Designing a nanobody against a TfoX/Sxy family protein

The surface this nanobody covers is a patch of strands and neighbouring loops, where methionines and aromatic side chains lie among charged residues. It belongs to a TfoX/Sxy family protein from Actinomycetes, and the sequence may represent just one domain. All structures and binding outcomes here are computed predictions, not measurements.

Target sequence: MAYDEDVADRIREALSGEVVREQRMFGGLSFMVHEKMVAALNGDRVLLRCAAERAEELIEDEGADPAMMRGKEMAKGWIEVDLSRFGSAEDTGFWITAALDHNRAVTGN

Starting nanobody: QVQLQESGGGLVQAGGSLRLSCAASGQTFNIATMGWFRQAPGKEREFVALINRFLDFTYYADSVQGRFTISRDNAETTVYLQMNSLKPEDTAVYYCAADNNFTDVDPSSYAYWGQGTQVTVSS

The predicted pose of the binder on its target:
């Protein structure tokens, strides 16, 4: 199973202030904070869970897509982003911050 | 490492309902996907439903959409299949399956399997 190791390292750095559990997935890697997924690397896409309103902004303004599973749209707040958008610490930090904001809000941390 | 135990099967008349349960035990911390498959005599094992707990995502085979509901216990990795409006063609052995990955409708994608529970729907 393969995933982009450089992007994984950038995500780890962006999450360095958190207690993170990594879980292998089919062909990829997921990152859990407080037992809820923050991000997942799967092929050339990164899945992120954000607040519903934030996800809408990211889709409209930043080139994210609504996340899809087997042709069915996932719940509001799930987005997919092309792996190429994680090419730097700054870019990675932008996306991970959006997901962490939601994670902290829903977990009370 | 993970053991799955189905329960709730039995004999029911067409139009009736049954609720299947699947209890997972062992190293269940990493289970991402649980699902139900079924196999009628002389047929291949076919997908019924799945639930992914980290994505809050459920998915159903077309043949059961609207009649069956998969759900899970908030406290444990126990999964249920509520089967309503049962038809004779739903007669099969129902198997619970689980995997640590986000997986698909293909039985070969699942690492862990229960021993099955018989559901028989009479005319």
């Amino acid at each position: 199973m393969a995933y982009d190791e450089d992007v994984a390292d950038r995500i780890r750095e962006a999450l360095s202030g958190e207690v993170v559990r990594e879980q292998r997935m089919f062909g990829g890697l997921s990152f859990m904070v407080h037992e809820k997924m923050v991000a997942a690397l799967n092929g050339d896409r990164v899945l992120l869970r954000c607040a519903a309103e934030r996800a809408e902004e990211l889709i409209e303004d930043e080139g994210a897509d609504p996340a899809m599973m087997r042709g069915k749209e996932m719940a509001k707040g799930w987005i997919e982003v092309d792996l190429s958008r994680f090419g730097s610490a700054e870019d990675t930090g932008f996306w991970i911050t959006a997901a962490l904001d939601h994670n902290r809000a829903v977990t009370g941390n | 490492q993970v053991q799955l135990q189905e329960s709730g099967g039995g004999l029911v008349q067409a139009g009736g309902s049954l609720r299947l349960s699947c209890a997972a035990s062992g190293q269940t911390f990493n289970i991402a996907t649980m699902g139900w498959f079924r196999q009628a005599p002389g047929k291949e094992r076919e997908f019924v439903a799945l639930i992914n707990r980290f994505l809050d995502f459920t998915y159903y085979a077309d043949s059961v959409q609207g009649r069956f509901t998969i759900s899970r216990d908030n406290a444990e990795t126990t999964v249920y299949l509520q089967m309503n409006s049962l038809k004779p063609e739903d007669t099969a052995v129902y198997y619970c399956a689980a995997d640590n990955n986000f997986t698909d409708v293909d039985p070969s994608s699942y690492a862990y399997w229960g021993q099955g529970t018989q559901v028989t729907v009479s005319s």

Numbering runs sequentially along each chain, without an antibody numbering scheme. Every mutation is in the nanobody, whose binding loops are CDR1, CDR2 and CDR3. Each variant is built on the current lead, the best design so far, and compared with it.

With Asn30Arg in CDR1 and Asn101Asp in CDR3, does the nanobody hold onto the target as well as before? Yes, and the prediction is even better, so this becomes the current lead. Arg30 gives up a hydrogen bond to the target's Arg21 and brings a like charge near it, but keeps the backbone hydrogen bond to Gln23 and adds a bond to the backbone of Glu22. Asp101 stays against the target's Met25 while losing Phe26. The new bond may help, though neither mutation is tested alone.

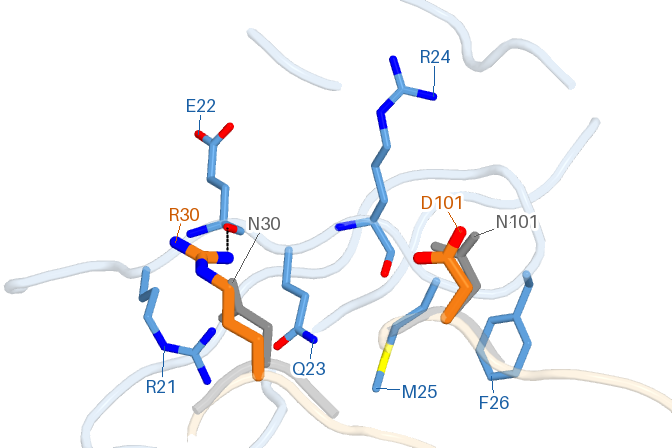
Asn30Arg and Asn101Asp beside target residues Arg21 to Phe26, with old side chains in gray, new ones in orange and the target's residues in blue. The close-ups each come from a single predicted structure, whose polar contacts are dashed; the discussion ignores those that don't recur across predictions.

Is a variant with Phe54Trp in CDR2 and Asp101Gly worth pursuing for binding? No, it is predicted to bind far worse, and its position on the target is uncertain. In the lead, Phe54 rests against the target's Met25 and Met32, and Asp101 against Met25. A bulkier ring or a more flexible CDR3 could disturb that fit.

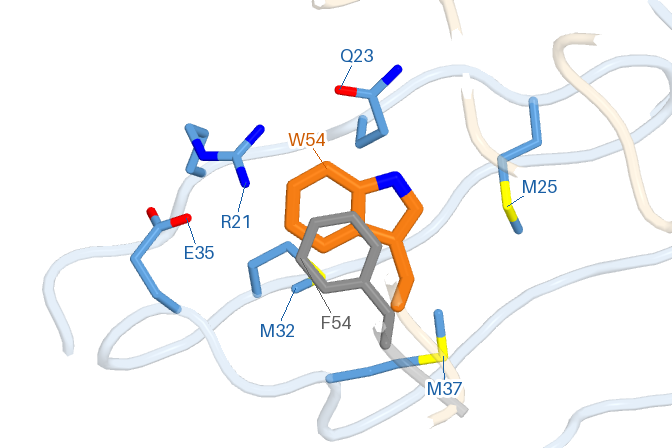
Phe54Trp near the target's Gln23, Met25, Met32 and Met37.

What is our best estimate for Phe29Arg, Asn52Leu and Thr103Tyr, one in each loop: stronger, weaker or unchanged binding? Stronger, by this estimate, and all three are carried forward. Arg29 stays against the target's Arg21, despite their like charges, and forms a salt bridge with Glu35. Positions 52 and 103 previously made no steady contact. Now Leu52 meets the target's Met69, and Tyr103 lies against Phe26, Met69 and Arg70. The binder's Ala32 also reaches Met25. Covering more nonpolar surface plausibly adds to the benefit of the salt bridge.

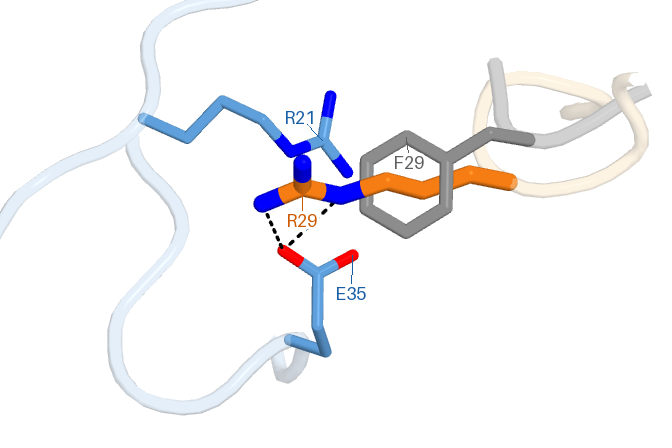
Phe29Arg with the target's Arg21 and Glu35.

Does the grip survive Arg29Tyr, Arg30Tyr, Phe54Trp and Tyr103Met? It is predicted to weaken, so the lead stays. Tyr29 cannot form the salt bridge to the target's Glu35, and neither it nor Met103 makes steady contact. Tyr30 keeps only its backbone bond to the target's Gln23. Trp54 touches Gln23 and Met32 but leaves Met25 and Met37. Much of what the lead has just gained disappears.

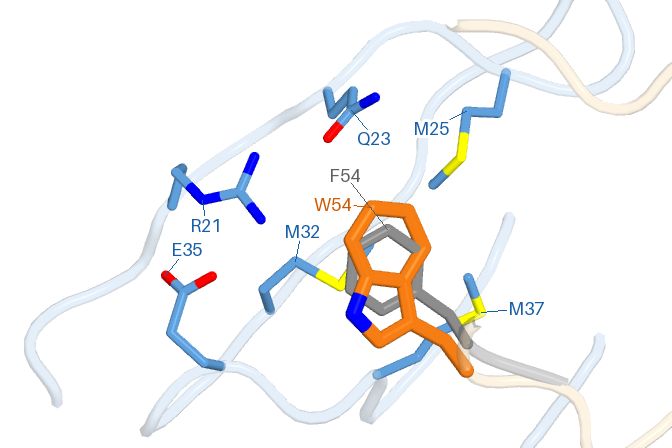
Phe54Trp beside the target's Gln23, Met25, Met32 and Met37.

Is it worth pursuing Phe57Tyr in CDR2 together with Asp101Gly and Tyr103Arg? No, predicted binding is far worse, with no reliable placement. In the lead, Phe57 lies against the target's Met69 and Lys72, and Asp101 now hydrogen bonds to the backbone of Phe26. Glycine has no side chain to make that bond, and Arg103 would put positive charge near the target's Arg70. Either might contribute.

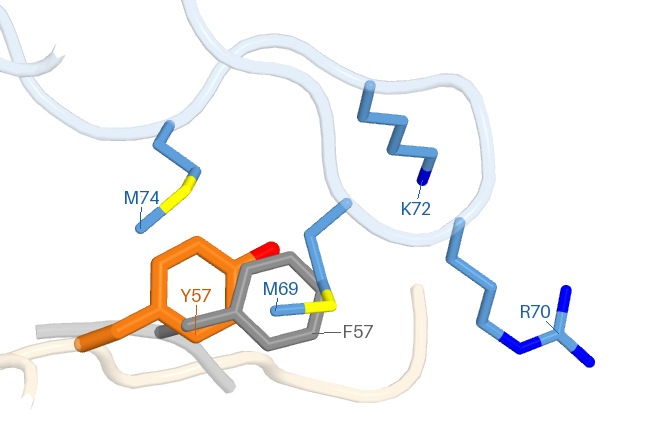
Phe57Tyr with the target's Met69, Arg70, Lys72 and Met74.

Would you expect Asp56Arg in CDR2 and Tyr103Phe to strengthen, weaken or preserve binding? They weaken it greatly, by this estimate, and leave the complex uncertain. Asp56 forms a salt bridge with the target's Arg49, so reversing its charge could turn attraction into repulsion. That is the likelier cause, since Phe103 keeps the aromatic ring, but the lost hydroxyl cannot be ruled out.

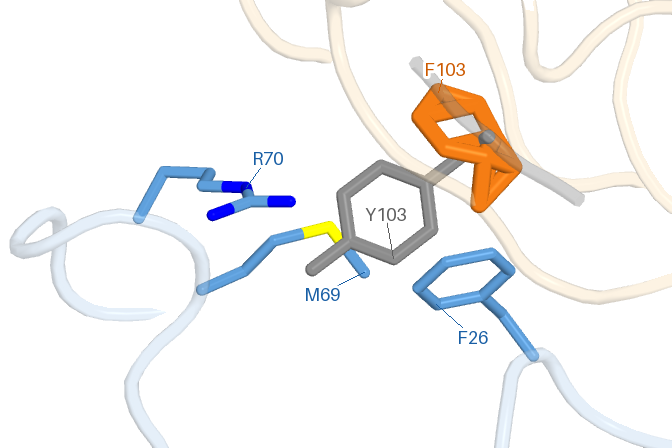
Tyr103Phe with the target's Phe26, Met69 and Arg70.

Does a variant carrying Arg30Asn, Thr33Leu, Tyr59Phe and Tyr103His hold on as well as the lead? No, it is expected to hold on less well. Asn30 regains its hydrogen bond to the target's Arg21, position 33 in CDR1 still makes no steady contact, and Phe59 in CDR2 meets Arg70 as tyrosine does. The clearest loss is at 103, where the smaller, more polar histidine only grazes the target's Gly27 and Arg70.

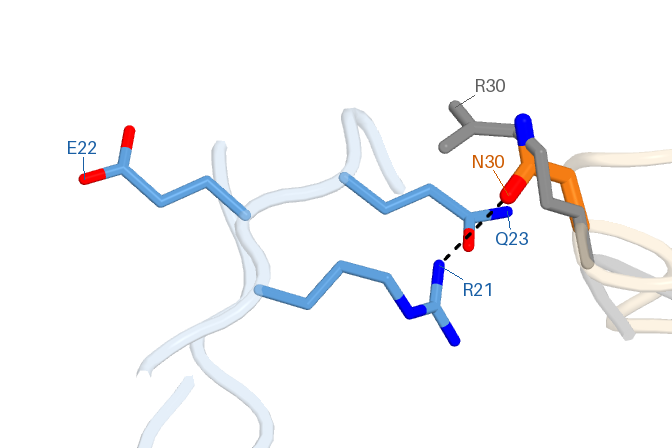
Arg30Asn with the target's Arg21, Glu22 and Gln23.

Are Arg30Asn, Leu52Asn, Asp101Asn and Val105Thr worth pursuing together? No, the modelled binding is far worse. Thr105 in CDR3 gains a hydrogen bond to the target's Arg70, but Asn52 loses Met69, Asn101 merely brushes Phe26, and Asn30 retains only its backbone bond to Gln23. The binder's Asn100 also loses its backbone bond to Gln23. The new polar contact apparently cannot offset loosening across all three loops.

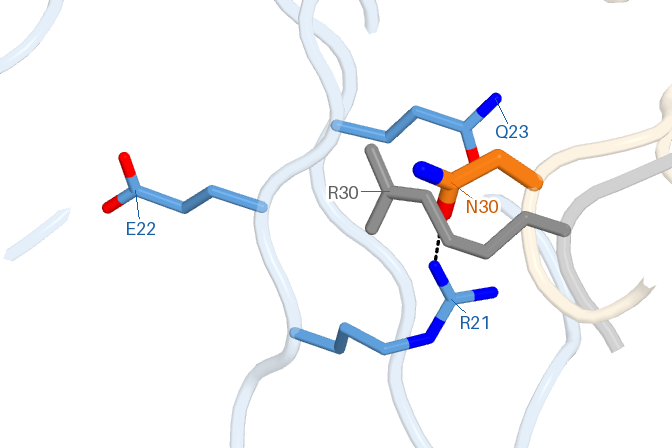
Arg30Asn next to the target's Arg21, Glu22 and Gln23.

Which way do we estimate that Arg30His, Asn100Gly and Tyr103Glu move binding? Toward weaker, by this estimate. His30 and Gly100 both keep their backbone bonds to the target's Gln23, which need no particular side chain. Glu103 might seem a natural partner for the target's Arg70, yet it forms no salt bridge and only skims Phe26. Losing the tyrosine's broad face probably matters.

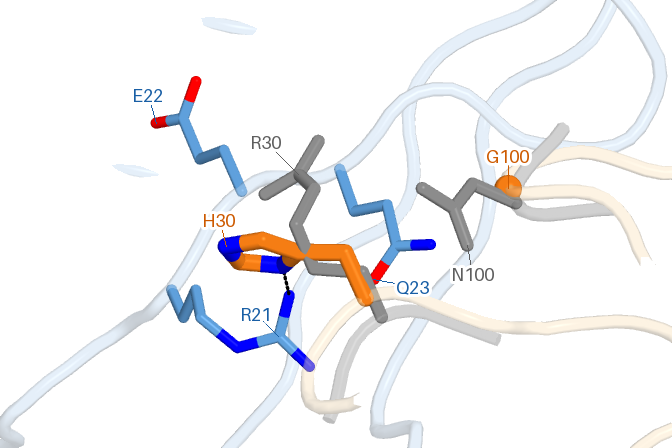
Arg30His and Asn100Gly with the target's Arg21, Glu22 and Gln23.

With Leu55Phe alone, in CDR2, does the nanobody hold on as well as before? Yes, it is predicted to hold on better, and this variant becomes the current lead. Leucine touches the target's Met37, Met74 and Trp78. Phenylalanine keeps these and reaches Met25, Phe26, Ala40, Leu47 and Met69, while the binder's Asp56 gains a hydrogen bond to Trp78. Here the credit belongs to a single mutation, and the ring seems to fill a hydrophobic pocket that leucine leaves partly empty.

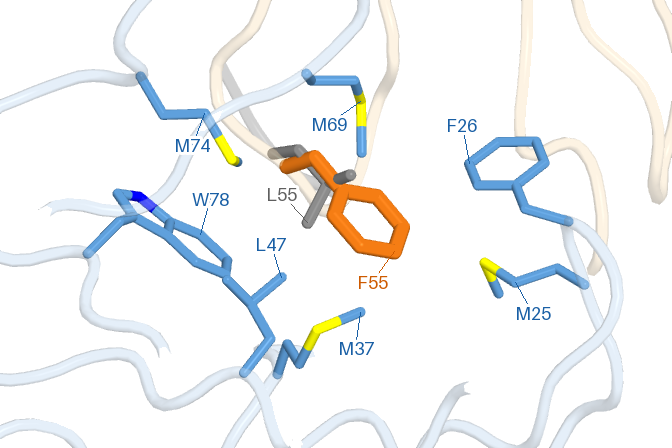
Leu55Phe among the target's Met25, Phe26, Met37, Leu47, Met69, Met74 and Trp78.

Is Phe55Lys worth pursuing? No, it is predicted to bind far worse, and no trustworthy arrangement emerges. Phe55 is surrounded by nonpolar target residues such as Met37, Leu47 and Met74. Lysine would have to strip water from its charge with no acidic partner among them, which probably explains the loss.

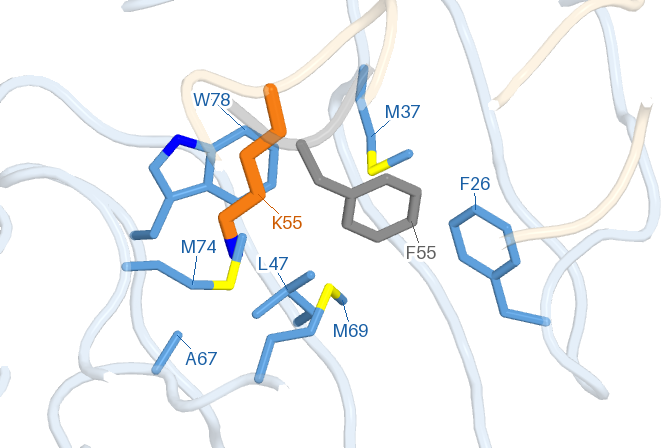
Phe55Lys, with the variant laid onto the earlier design's pose, near the target's Phe26, Met37, Leu47, Met74 and Trp78.

What would you estimate for Arg30His with Phe54Leu? Much weaker binding, by this estimate, with the docking left in doubt. Arg30 lies along the target's Gln23, and Phe54 against Met25 and Met32. His30 has already appeared in a variant with a defined interface, so suspicion falls on Leu54, which may fit those methionines less well than a flat ring.

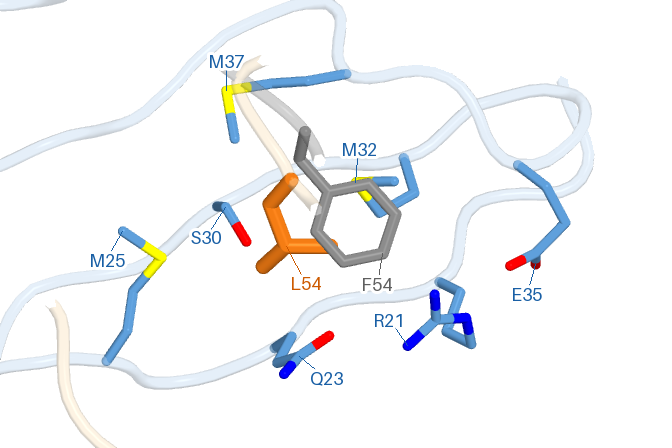
Phe54Leu near the target's Gln23, Met25, Met32 and Met37.

Does the hold persist through Arg30Ser, Phe54Lys, Tyr59Gln and Tyr103Leu? No, it is predicted to be far weaker, and the nanobody cannot be placed with confidence. These mutations remove rings that cover the target's Met25, Met32, Phe26, Met69 and Arg70, and they put a charge beside methionines. The damage cannot be assigned to any one of them.

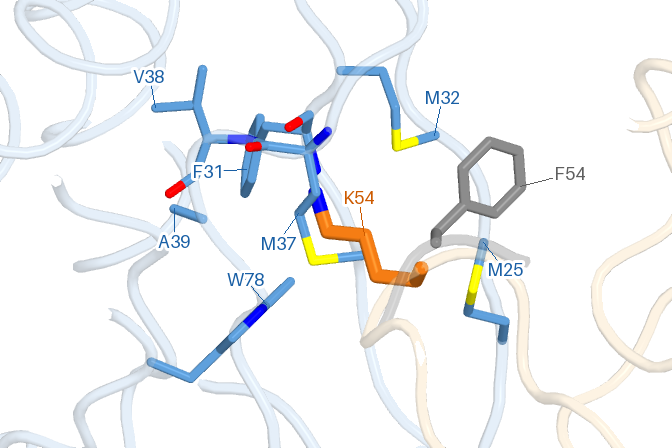
Phe54Lys, with the variant laid onto the earlier design's pose, near the target's Met25, Met32, Met37 and Trp78.

Should we pursue Arg29Gly, Phe54Tyr, Phe57Trp and Asp101Gln? No, the computed binding is far worse. Gly29 loses the target's Arg21 and Glu35. Tyr54 hydrogen bonds to Arg21 but leaves Met25, while Trp57 trades Arg70 and Lys72 for Met74, keeping Met69. Gln101 loses the aspartate's hydrogen bonds to the backbone of Phe26. The binder's Ala32, Leu52 and Phe55 also lose contacts at the target's Met25 and Phe26, suggesting a looser centre.

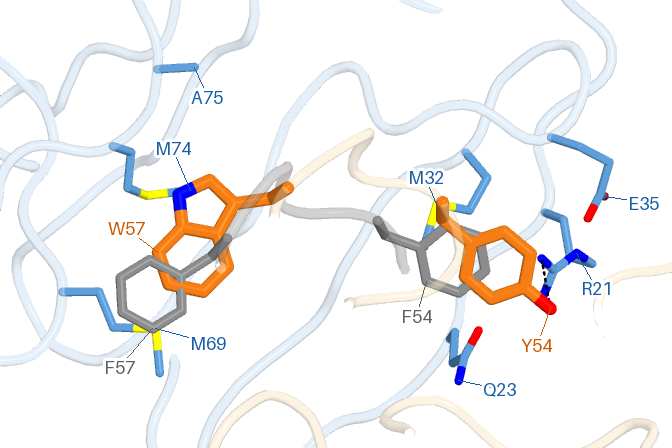
Phe54Tyr and Phe57Trp with the target's Arg21, Met32, Met69 and Met74.

Do Phe55Tyr and Thr58Gln in CDR2, with Phe102Gln and Val105Pro in CDR3, strengthen, weaken or preserve binding? They strengthen it, by this estimate, giving a new current lead. Tyr55 stays in the pocket, though without touching the target's Met25, Ala40 or Trp78. Gln58 loses a backbone bond to Lys72, and Gln102 only brushes Phe26, like the residue it replaces. Pro105 sits more firmly against the target's Arg70 and may stiffen CDR3, but the contacts do not readily explain the gain.

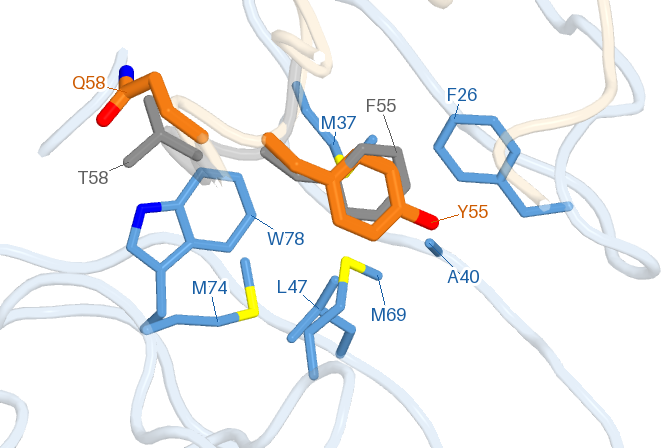
Phe55Tyr and Thr58Gln, with the target's Phe26, Met37, Leu47, Met69, Met74 and Trp78.

Does a variant with Phe57Tyr and Asn100Glu hold on as well? No, it is predicted to hold on far less well, and the nanobody shifts on the target. Tyr57 leaves the target's Met69 and Lys72 for Ala75 and Trp78, keeping Met74 and hydrogen bonding to the backbone of Ala75. Glu100 loses the backbone bond to Gln23, and CDR1 draws away from Arg21. Either mutation could drive the shift, and the new contacts do not appear to compensate.

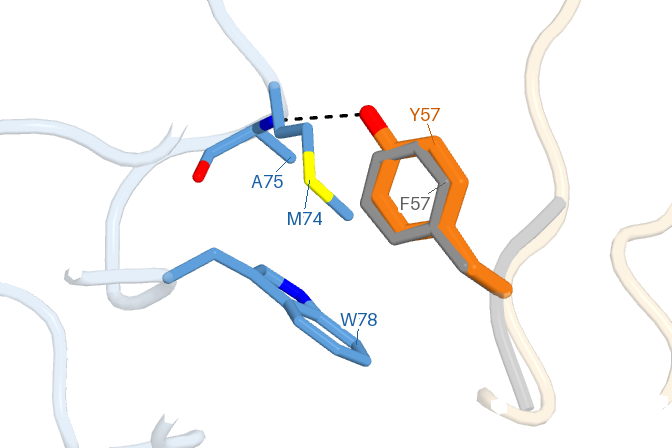
Phe57Tyr, with the old binder laid onto the new pose, beside the target's Met74, Ala75 and Trp78.

Is Phe57Ala with Tyr59Asp worth pursuing? No, it is expected to bind worse, and the lead stays. Asp59 keeps contact with the target's Arg70 and forms salt bridges with both Arg70 and Lys72. However, Ala57 loses Met69, Lys72 and Met74, and the binder's Pro105 comes away from Arg70. Salt bridges, often worth little when exposed to water, seem not to repay the lost packing.

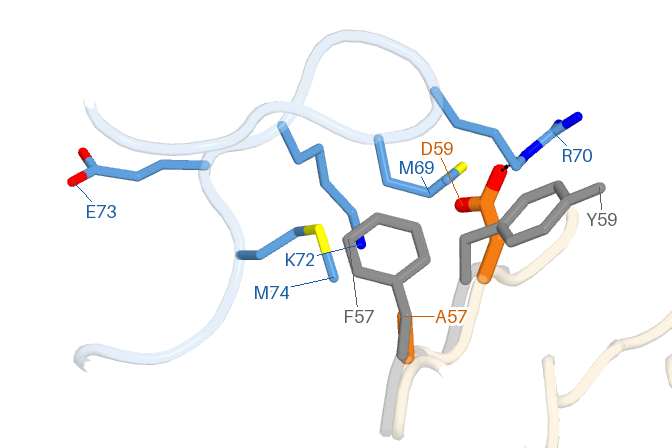
Tyr59Asp and Phe57Ala with the target's Met69, Arg70, Lys72 and Met74.

The best design overall is therefore the lead that introduces Tyr55 and Pro105. Relative to the start, it carries Phe29Arg, Asn30Arg, Asn52Leu, Leu55Tyr, Thr58Gln, Asn101Asp, Phe102Gln, Thr103Tyr and Val105Pro. It is predicted to bind far better than the starting nanobody, and its interface is modelled with confidence.

Final nanobody: QVQLQESGGGLVQAGGSLRLSCAASGQTRRIATMGWFRQAPGKEREFVALILRFYDFQYYADSVQGRFTISRDNAETTVYLQMNSLKPEDTAVYYCAADNDQYDPDPSSYAYWGQGTQVTVSS

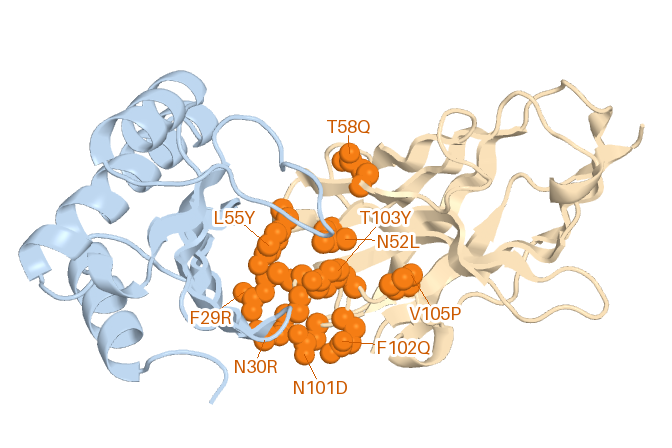
The whole final complex, with the target in pale blue, the binder in pale orange and side chains that differ from the start as orange spheres.

What does this target want from a binder? The predictions favor, most clearly, an aromatic ring at binder position 55, in the pocket formed by the target's Phe26, Met37, Leu47, Met69 and Met74. Around it they favor Phe54 against the target's Met25, Leu52 against Phe26 and Met69, Phe57 against Met69, Lys72 and Met74, and Tyr103 across Phe26, Met69 and Arg70. These surrounding preferences are less certain because they come from combined mutations.

For polar contacts, the predictions favor the binder's Asp56 opposite the target's Arg49, Asp101 bonded to the backbone of Phe26, and backbone bonds from positions 30 and 100 to Gln23. The binder's Tyr59 and Pro105 cover Arg70. Arginines at 29 and 30 are tolerated near the target's Arg21, although the salt bridge to Glu35 is absent from the final model. The changes to avoid, on these predictions, are a positive charge at 55 and probably at 56, replacing the rings at 54, 57 or 103, even with other aromatics, and giving up nonpolar contact to gain a surface hydrogen bond or salt bridge.